Nanobody design against a group-specific protein from Paenibacillus

A helical tryptophan was the most distinctive residue of the site examined on this Paenibacillus group-specific protein. Around it lay acidic helical residues, short loops and hydrophobic side chains from the strands. The binder was a nanobody of 114 residues, numbered here sequentially rather than by an antibody scheme. All structures were computed, and the effect of each edit was inferred from those models, not measured.

Target sequence: MFHPTIFDNLKVALENIIYDLDNLDSQVLVTGREDILNMADMSRSISIMFEPVPAEGISAEVCLQASLKDLAAELLETPGEEPGCHLTLRFYIQICEEKQTCSAIEKLLYDIWNLHLPPVQILSHHFGDAPGIVNNKIEIAFPQQINENNMSDLPDMVEHMLITIKKLAPFSKA

Starting nanobody sequence: DVQLQESGGGLVQAGGSLRLSCAASGSKSSIFIMGWWRQAPGKEREFVARIVKGIDTLLADSVKGRFTISIDSAENTLALQMNRLKPEDTAVYYCFAKGDGDYWGQGTQVTVSS

In silico complex, binder last:
Amino acid sequence: MFHPTIFDNLKVALENIIYDLDNLDSQVLVTGREDILNMADMSRSISIMFEPVPAEGISAEVCLQASLKDLAAELLETPGEEPGCHLTLRFYIQICEEKQTCSAIEKLLYDIWNLHLPPVQILSHHFGDAPGIVNNKIEIAFPQQINENNMSDLPDMVEHMLITIKKLAPFSKA
Amino acid sequence: DVQLQESGGGLVQAGGSLRLSCAASGSKSSIFIMGWWRQAPGKEREFVARIVKGIDTLLADSVKGRFTISIDSAENTLALQMNRLKPEDTAVYYCFAKGDGDYWGQGTQVTVSS
């Protein structure tokens, strides 16, 4: 029942890249995977979660999402529409809950990724956790969609994520 | 280490075009982000454009609609197409790249005569 879409081809490319780093090179450990169809808006997403070997107390996620509009444009071959996928990168790190720490991380990410939109930092903790240490879910979203023309650049993207983890490591309290 | 070699600078009349190139060589580290900064005489270095390979481009407001940035990912060769050049575009243009560190070229002169 299934024709390969832009989403499916990019998903396989990301899986191959990241799992090869785990299985063949032992540079990362894959720690999770989610392949989701959201029935509420008919969107599709794949997330692959991984951490470096040796561990740095930081994990990363590549999230690829196709909207109903993008899937429909591809299937209907709508003229003038250029379907693609949205790419979100995430990093998970425990930090000191200080304004200066989050500001320093923001400046670092601007430098590493040359961003024009601020990264989102979502701070959280469980009731009863030690005071002053929080989980930080860092999100970097790109406004441009990607497609199959971008497949050859995905290995360099994952390498840059590993560089990002190394540069974030001094902030880690894990 | 990454080495950056710029080319394509020169003298051009206002309204003309130039194409700058930057070739990255050296280290096995992947180069994922490349771009251009420029410095006019007596002024601070300013951002012109950058590309995140395969993902995103960004141009300074002063050059949007006139400049186009592109990259040959296989050769790590960056290009800046500059159209409808103005005298205020006169500057030394520096290539930069980001990988495991920051890398800069030596610059190429662009001069736009009125």

In the starting model, the binder's CDR1 lay against the target's W113 and H160, CDR2 reached F142 and the adjoining loop, and CDR3 approached D111. Each trial edited the best design so far, termed the template.

The first trial, I55Q in CDR2, was predicted to cause a large loss of affinity. The binder's I55 had rested against the target's L87, F142 and M157, whereas the glutamine variant could not be placed reliably. A polar amide probably suited this hydrophobic patch poorly.

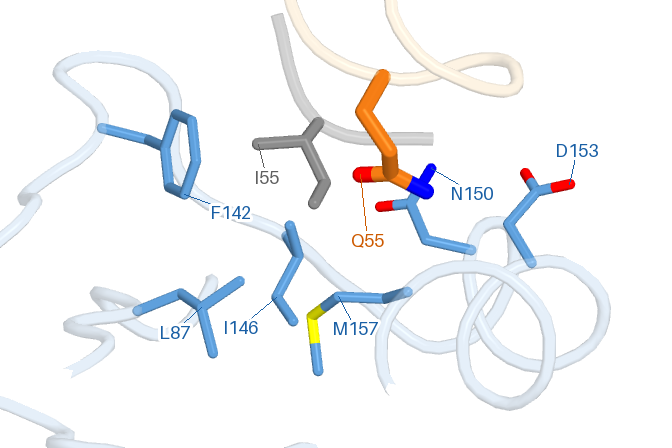
I55Q laid onto the template's pose near target L87, F142 and M157, with the old side chain gray, the new one orange and target residues blue. Dashes in these pictures mark polar contacts in a single prediction; the text goes by what most predictions agree on, which may be fewer bonds.

For I33E in CDR1, the forecast was much worse binding. The isoleucine had lain against the target's W113 and H160, and no dependable complex emerged with glutamate. Burying a carboxylate against these rings would presumably have carried a heavy cost in lost hydration.

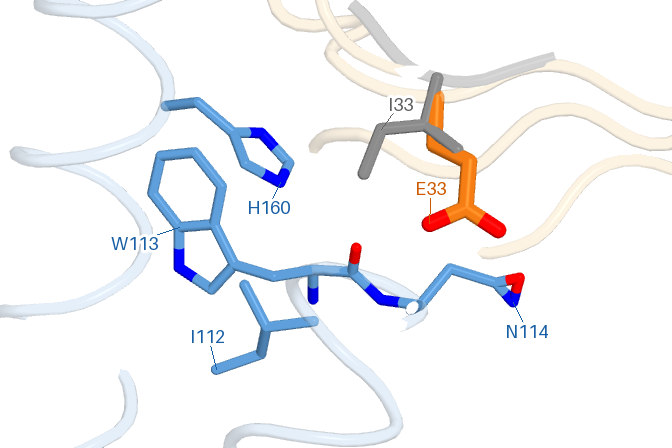
I33E laid onto the template's pose near target W113 and H160.

After D56L in CDR2, the modelled interface was far less stable. The aspartate had leaned on the target's P143, and the leucine variant found no convincing orientation. Although leucine might seem a natural partner for proline, the result suggested that D56 supplied more than a packing surface.

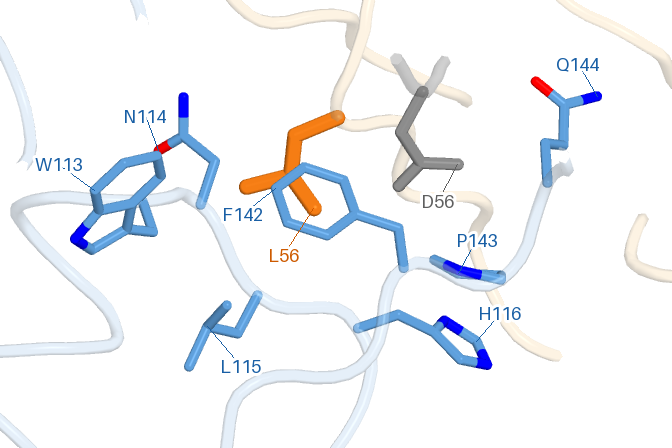
D56L beside target H116, P143 and Q144.

With G101S in CDR3, computed affinity was about the same as the template's. The glycine had only grazed the target's K167, and the serine held no consistent contact. A new hydrogen bond from the binder's S30 to the target's D156 backbone brought no evident benefit, and the edit was not kept.

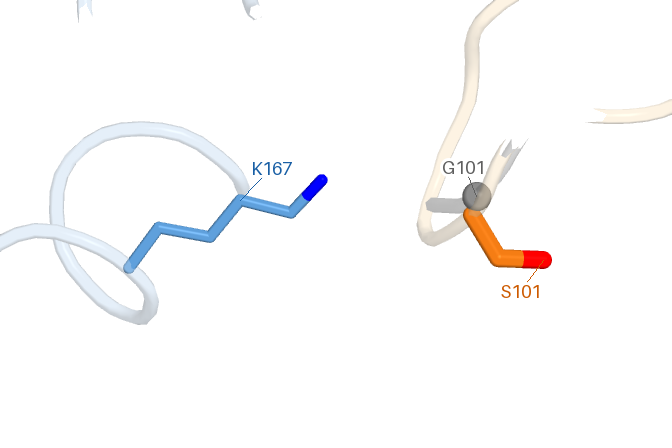
G101S near target K167.

The predicted effect of I55L in CDR2 was favorable. Leucine preserved the packing on the target's L87 and F142 but gave up M157, and the binder's G54 lost a backbone hydrogen bond to the target's N150. These losses did not explain the gain, although the differently branched side chain may have fitted the patch more comfortably. This variant became the template.

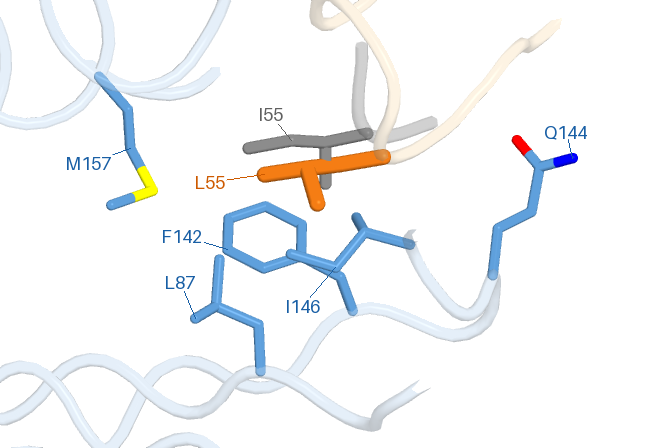
I55L among target L87, F142 and M157.

Together, G54N in CDR2 and D100N in CDR3 weakened predicted binding. Where glycine had made only glancing contact, N54 formed backbone hydrogen bonds to the target's N150 and D153, while N100 still brushed I163 but no longer K167. Among other shifts, the binder's I33 lost its packing on the target's H160, and L55 its packing on L87. The new polar contacts may have come at the expense of hydrophobic fit, but neither edit could be blamed individually.

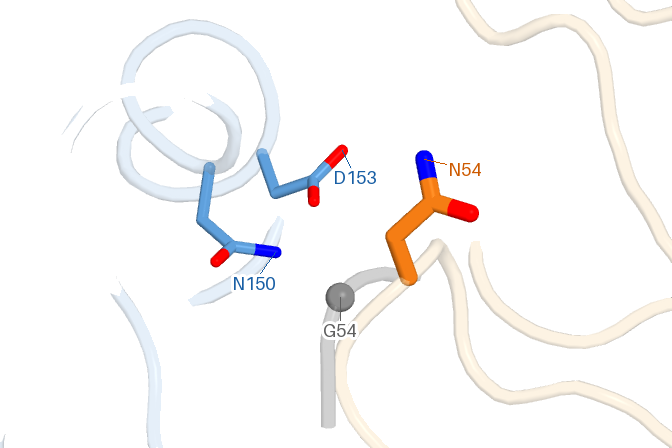
G54N beside target N150 and D153.

The F32L variant, edited in CDR1, was expected to gain affinity. Leucine met the target's W113, D156, M157 and H160 just as phenylalanine had, so an aromatic ring appeared unnecessary. The smaller side chain may have let the loops settle, since the binder's S30 and G54 gained hydrogen bonds to the target's D156 and Q144, respectively, although L55 slipped off L87. The edit joined I55L in the template.

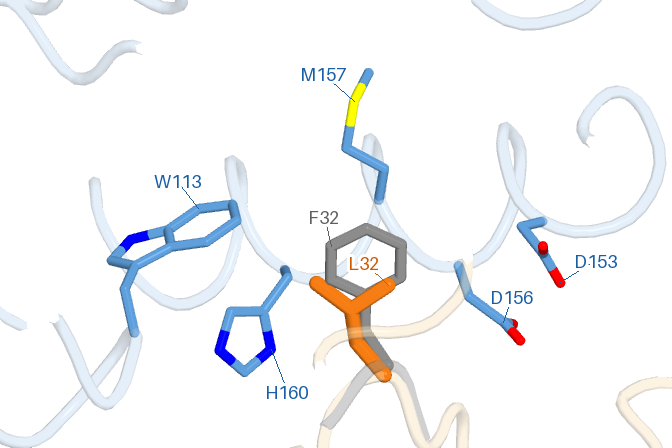
F32L against target W113, D156, M157 and H160.

Pairing K53M in CDR2 with G99S in CDR3 gave a forecast of much worse binding, with no trustworthy model of the complex. The binder's K53 had lain along the target's D153 and formed a salt bridge with D156, while G99 had only skimmed H160 and I163. Removing a positive charge from this acidic surface was the more obvious explanation, but the edits were never separated.

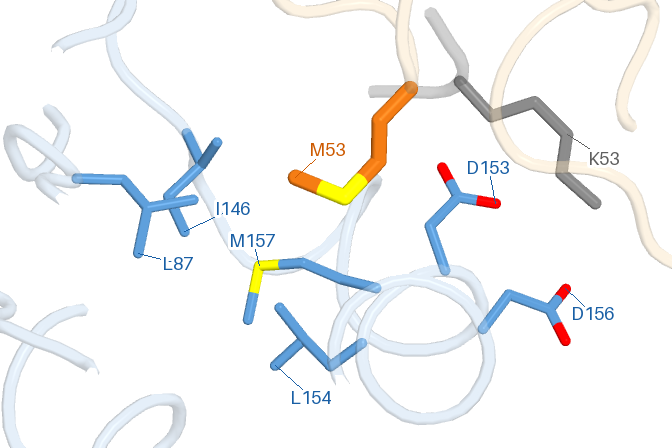
K53M near target D153 and D156.

After V52I in CDR2 and D100E in CDR3, the interface was predicted to be more stable. Residue 52 stayed in light contact with the target's W113 and F142 and now also brushed N114, to which the binder's R50 gained a hydrogen bond. Whereas D100 had scarcely reached the target, E100 formed a salt bridge with K166 and a backbone hydrogen bond to K167. Glutamate's extra methylene plausibly supplied the reach, although the gain could be credited only to the pair. Both edits were carried forward.

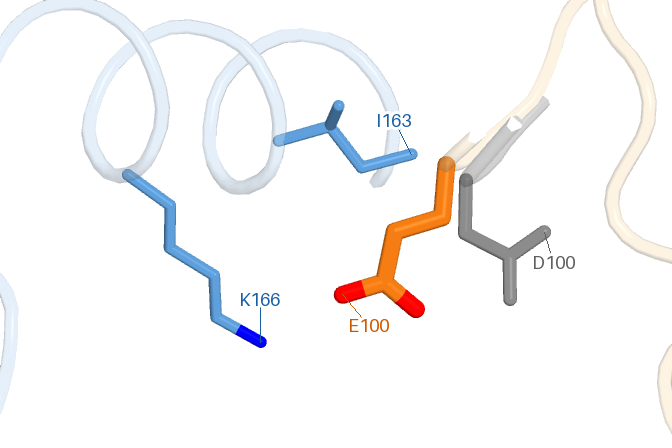
D100E near target I163 and K166.

With I33V in CDR1, modelled affinity remained about that of the template. Valine retained the packing on the target's W113 and H160, suggesting that a slightly smaller hydrophobic side chain sufficed. The binder's G54 exchanged its backbone hydrogen bond to the target's Q144 for one to D153, and R50 lost the bond it had just gained. The template kept isoleucine.

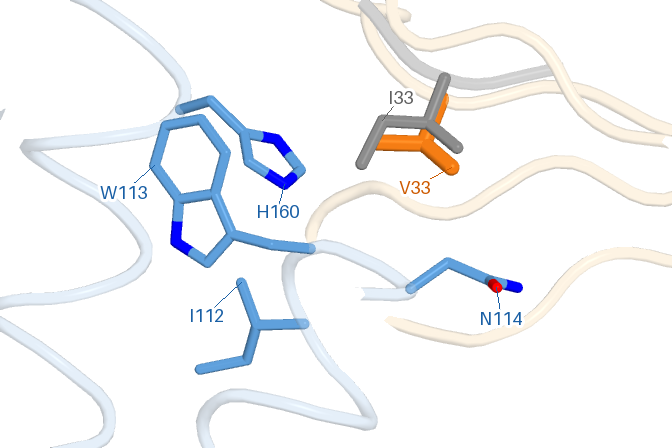
I33V against target W113 and H160.

The combined effect of I52D and L55F, both in CDR2, was predicted to be strongly detrimental. In the template, I52 lightly touched the target's W113, N114 and F142, and L55 sat against L87, F142 and M157. The variant had no well-defined binding mode. A charge beside aromatic residues, an oversized ring at position 55, or both could have been responsible.

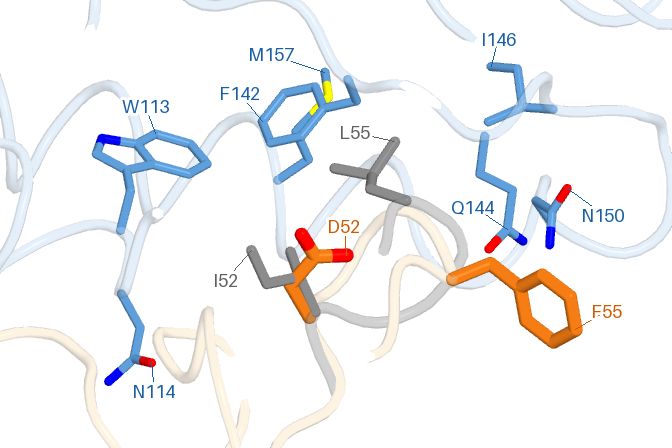
I52D and L55F laid onto the template's pose near target W113, F142 and M157.

G101D in CDR3 left predicted binding essentially as it was. Neither glycine nor aspartate kept a steady contact with the target, consistent with the tolerance seen earlier for serine. The template was unchanged.

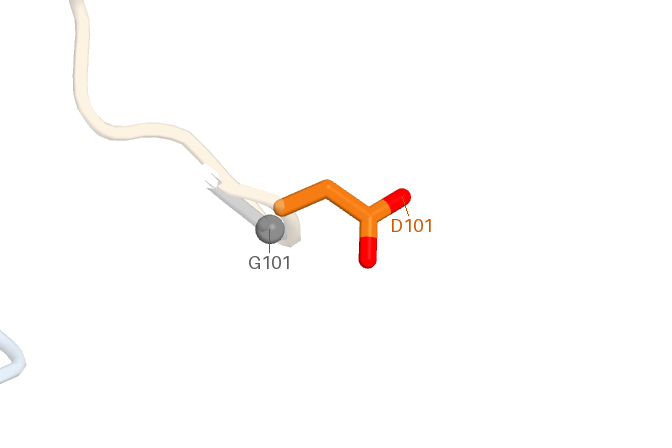
G101D, with no target residue close enough to be drawn.

The D56N variant, edited in CDR2, was expected to lose much of its affinity. Aspartate had rested on the target's P143, but even the similarly shaped asparagine yielded no reliable complex. Taken with D56L, this pointed to the carboxylate itself, a requirement that contact with proline did not explain.

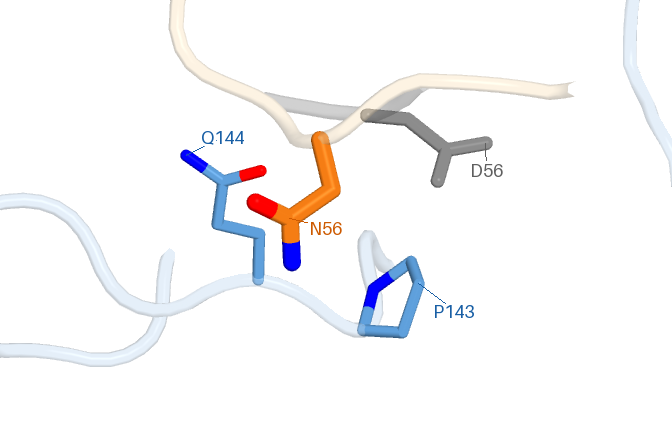
D56N laid onto the template's pose beside target P143 and Q144.

For I31F in CDR1 combined with G101D in CDR3, the forecast was better binding. F31, like the isoleucine, only grazed the target's D156, and D101 remained without a steady partner. Elsewhere, the binder's K28 gained a salt bridge with the target's E159, L55 traded M157 for I146, and D56 replaced G54 as a backbone partner of Q144, while framework residue S73 lost its hydrogen bond to D153. Because G101D alone had been neutral on this template, I31F was implicated, perhaps by reshaping CDR1, though it may have needed D101. Both edits entered the template.

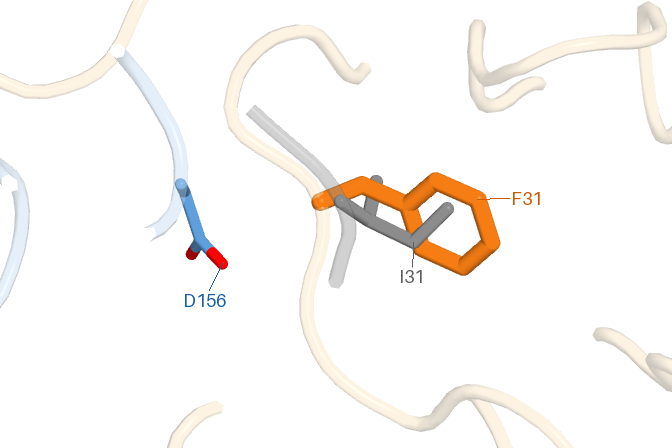
I31F near target D156.

After I33S in CDR1, the computed interface was far less stable. Serine formed a hydrogen bond to the target's N114 but abandoned the packing on W113 and H160. The binder's L55, T57 and K98 also lost contacts, with the target's I146, Q144 and I112, respectively. As with I33E, a polar group seemed unable to replace the hydrophobic cover over these rings.

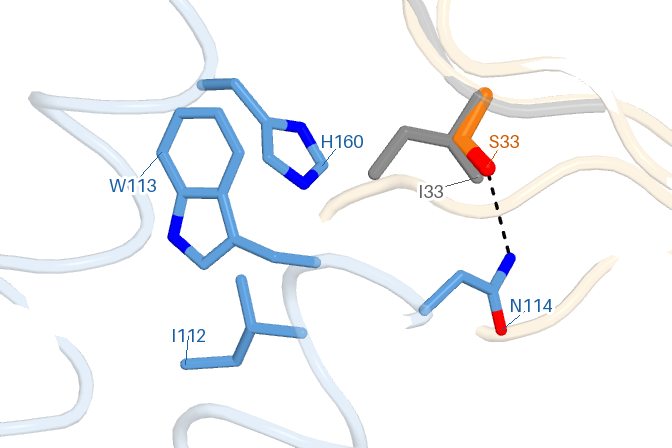
I33S near target W113, N114 and H160.

With G54E in CDR2, predicted affinity was much lower than the template's. Glycine had fitted lightly beside the target's Q144–I146 loop, N150 and D153. Glutamate pressed on N150 and brought its negative charge close to D153, while the binder's L55 lost contact with I146 and both D56 and T57 lost their backbone hydrogen bonds to Q144. Repulsion and crowding probably displaced the loop, and crowding would also fit the earlier result for the pair containing G54N.

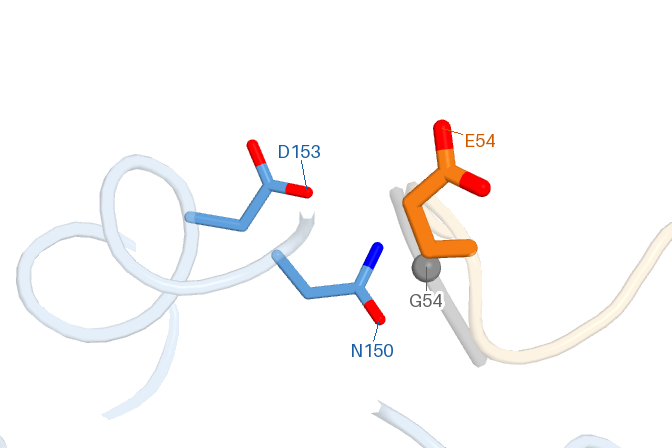
G54E beside target N150 and D153.

The predicted effect of I33V, tried again on the newer template, was neutral. Valine once more covered the target's W113 and H160. The binder's L55 and T57 lost the same contacts as with I33S, and K98 came off the target's N114, yet without evident cost. This suggested that the serine's penalty had arisen mainly at position 33 itself. Isoleucine was retained.

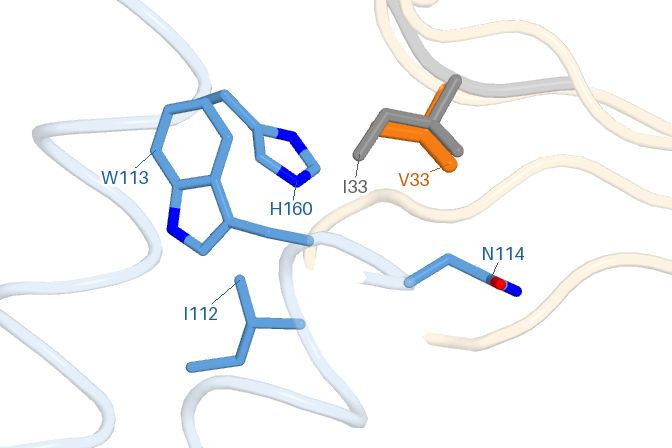
I33V beside target I112, W113, N114 and H160.

The best design overall carried I31F, F32L, V52I, I55L, D100E and G101D. It was predicted to bind far better than the starting nanobody, and its interface was modelled with confidence.

Final nanobody sequence: DVQLQESGGGLVQAGGSLRLSCAASGSKSSFLIMGWWRQAPGKEREFVARIIKGLDTLLADSVKGRFTISIDSAENTLALQMNRLKPEDTAVYYCFAKGEDDYWGQGTQVTVSS

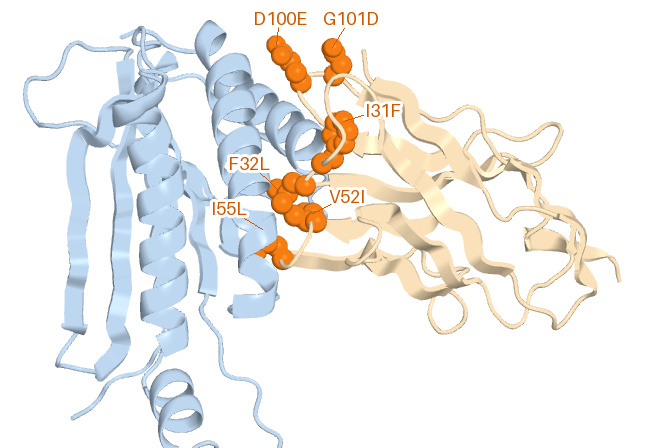
The whole final complex, with the target pale blue, the binder pale orange and side chains that differ from the start shown as orange spheres.

Overall, the predictions favored a binder with medium-sized aliphatic side chains at the center of the interface: leucine at 32 and isoleucine or valine at 33 over the target's W113 and H160, and leucine at 55 against L87, F142 and I146. They also favored keeping glycine at 54 and aspartate at 56, in a CDR2 loop whose backbone bonded to the target's Q144. In the final model, D56 formed a hydrogen bond to the target's H116, a possible reason for its sensitivity.

Around this core, the favored design paired the binder's K28, K53, K98 and E100 with the target's E159, D156, D111 and K166, although no trial isolated any of these salt bridges. Phenylalanine at 31 and isoleucine at 52 were supported only in combinations, and position 101 was permissive. The clearest things to avoid, on these predictions, were polar side chains at 33 or 55, loss of the carboxylate at 56, and an acidic side chain at 54 facing the target's D153.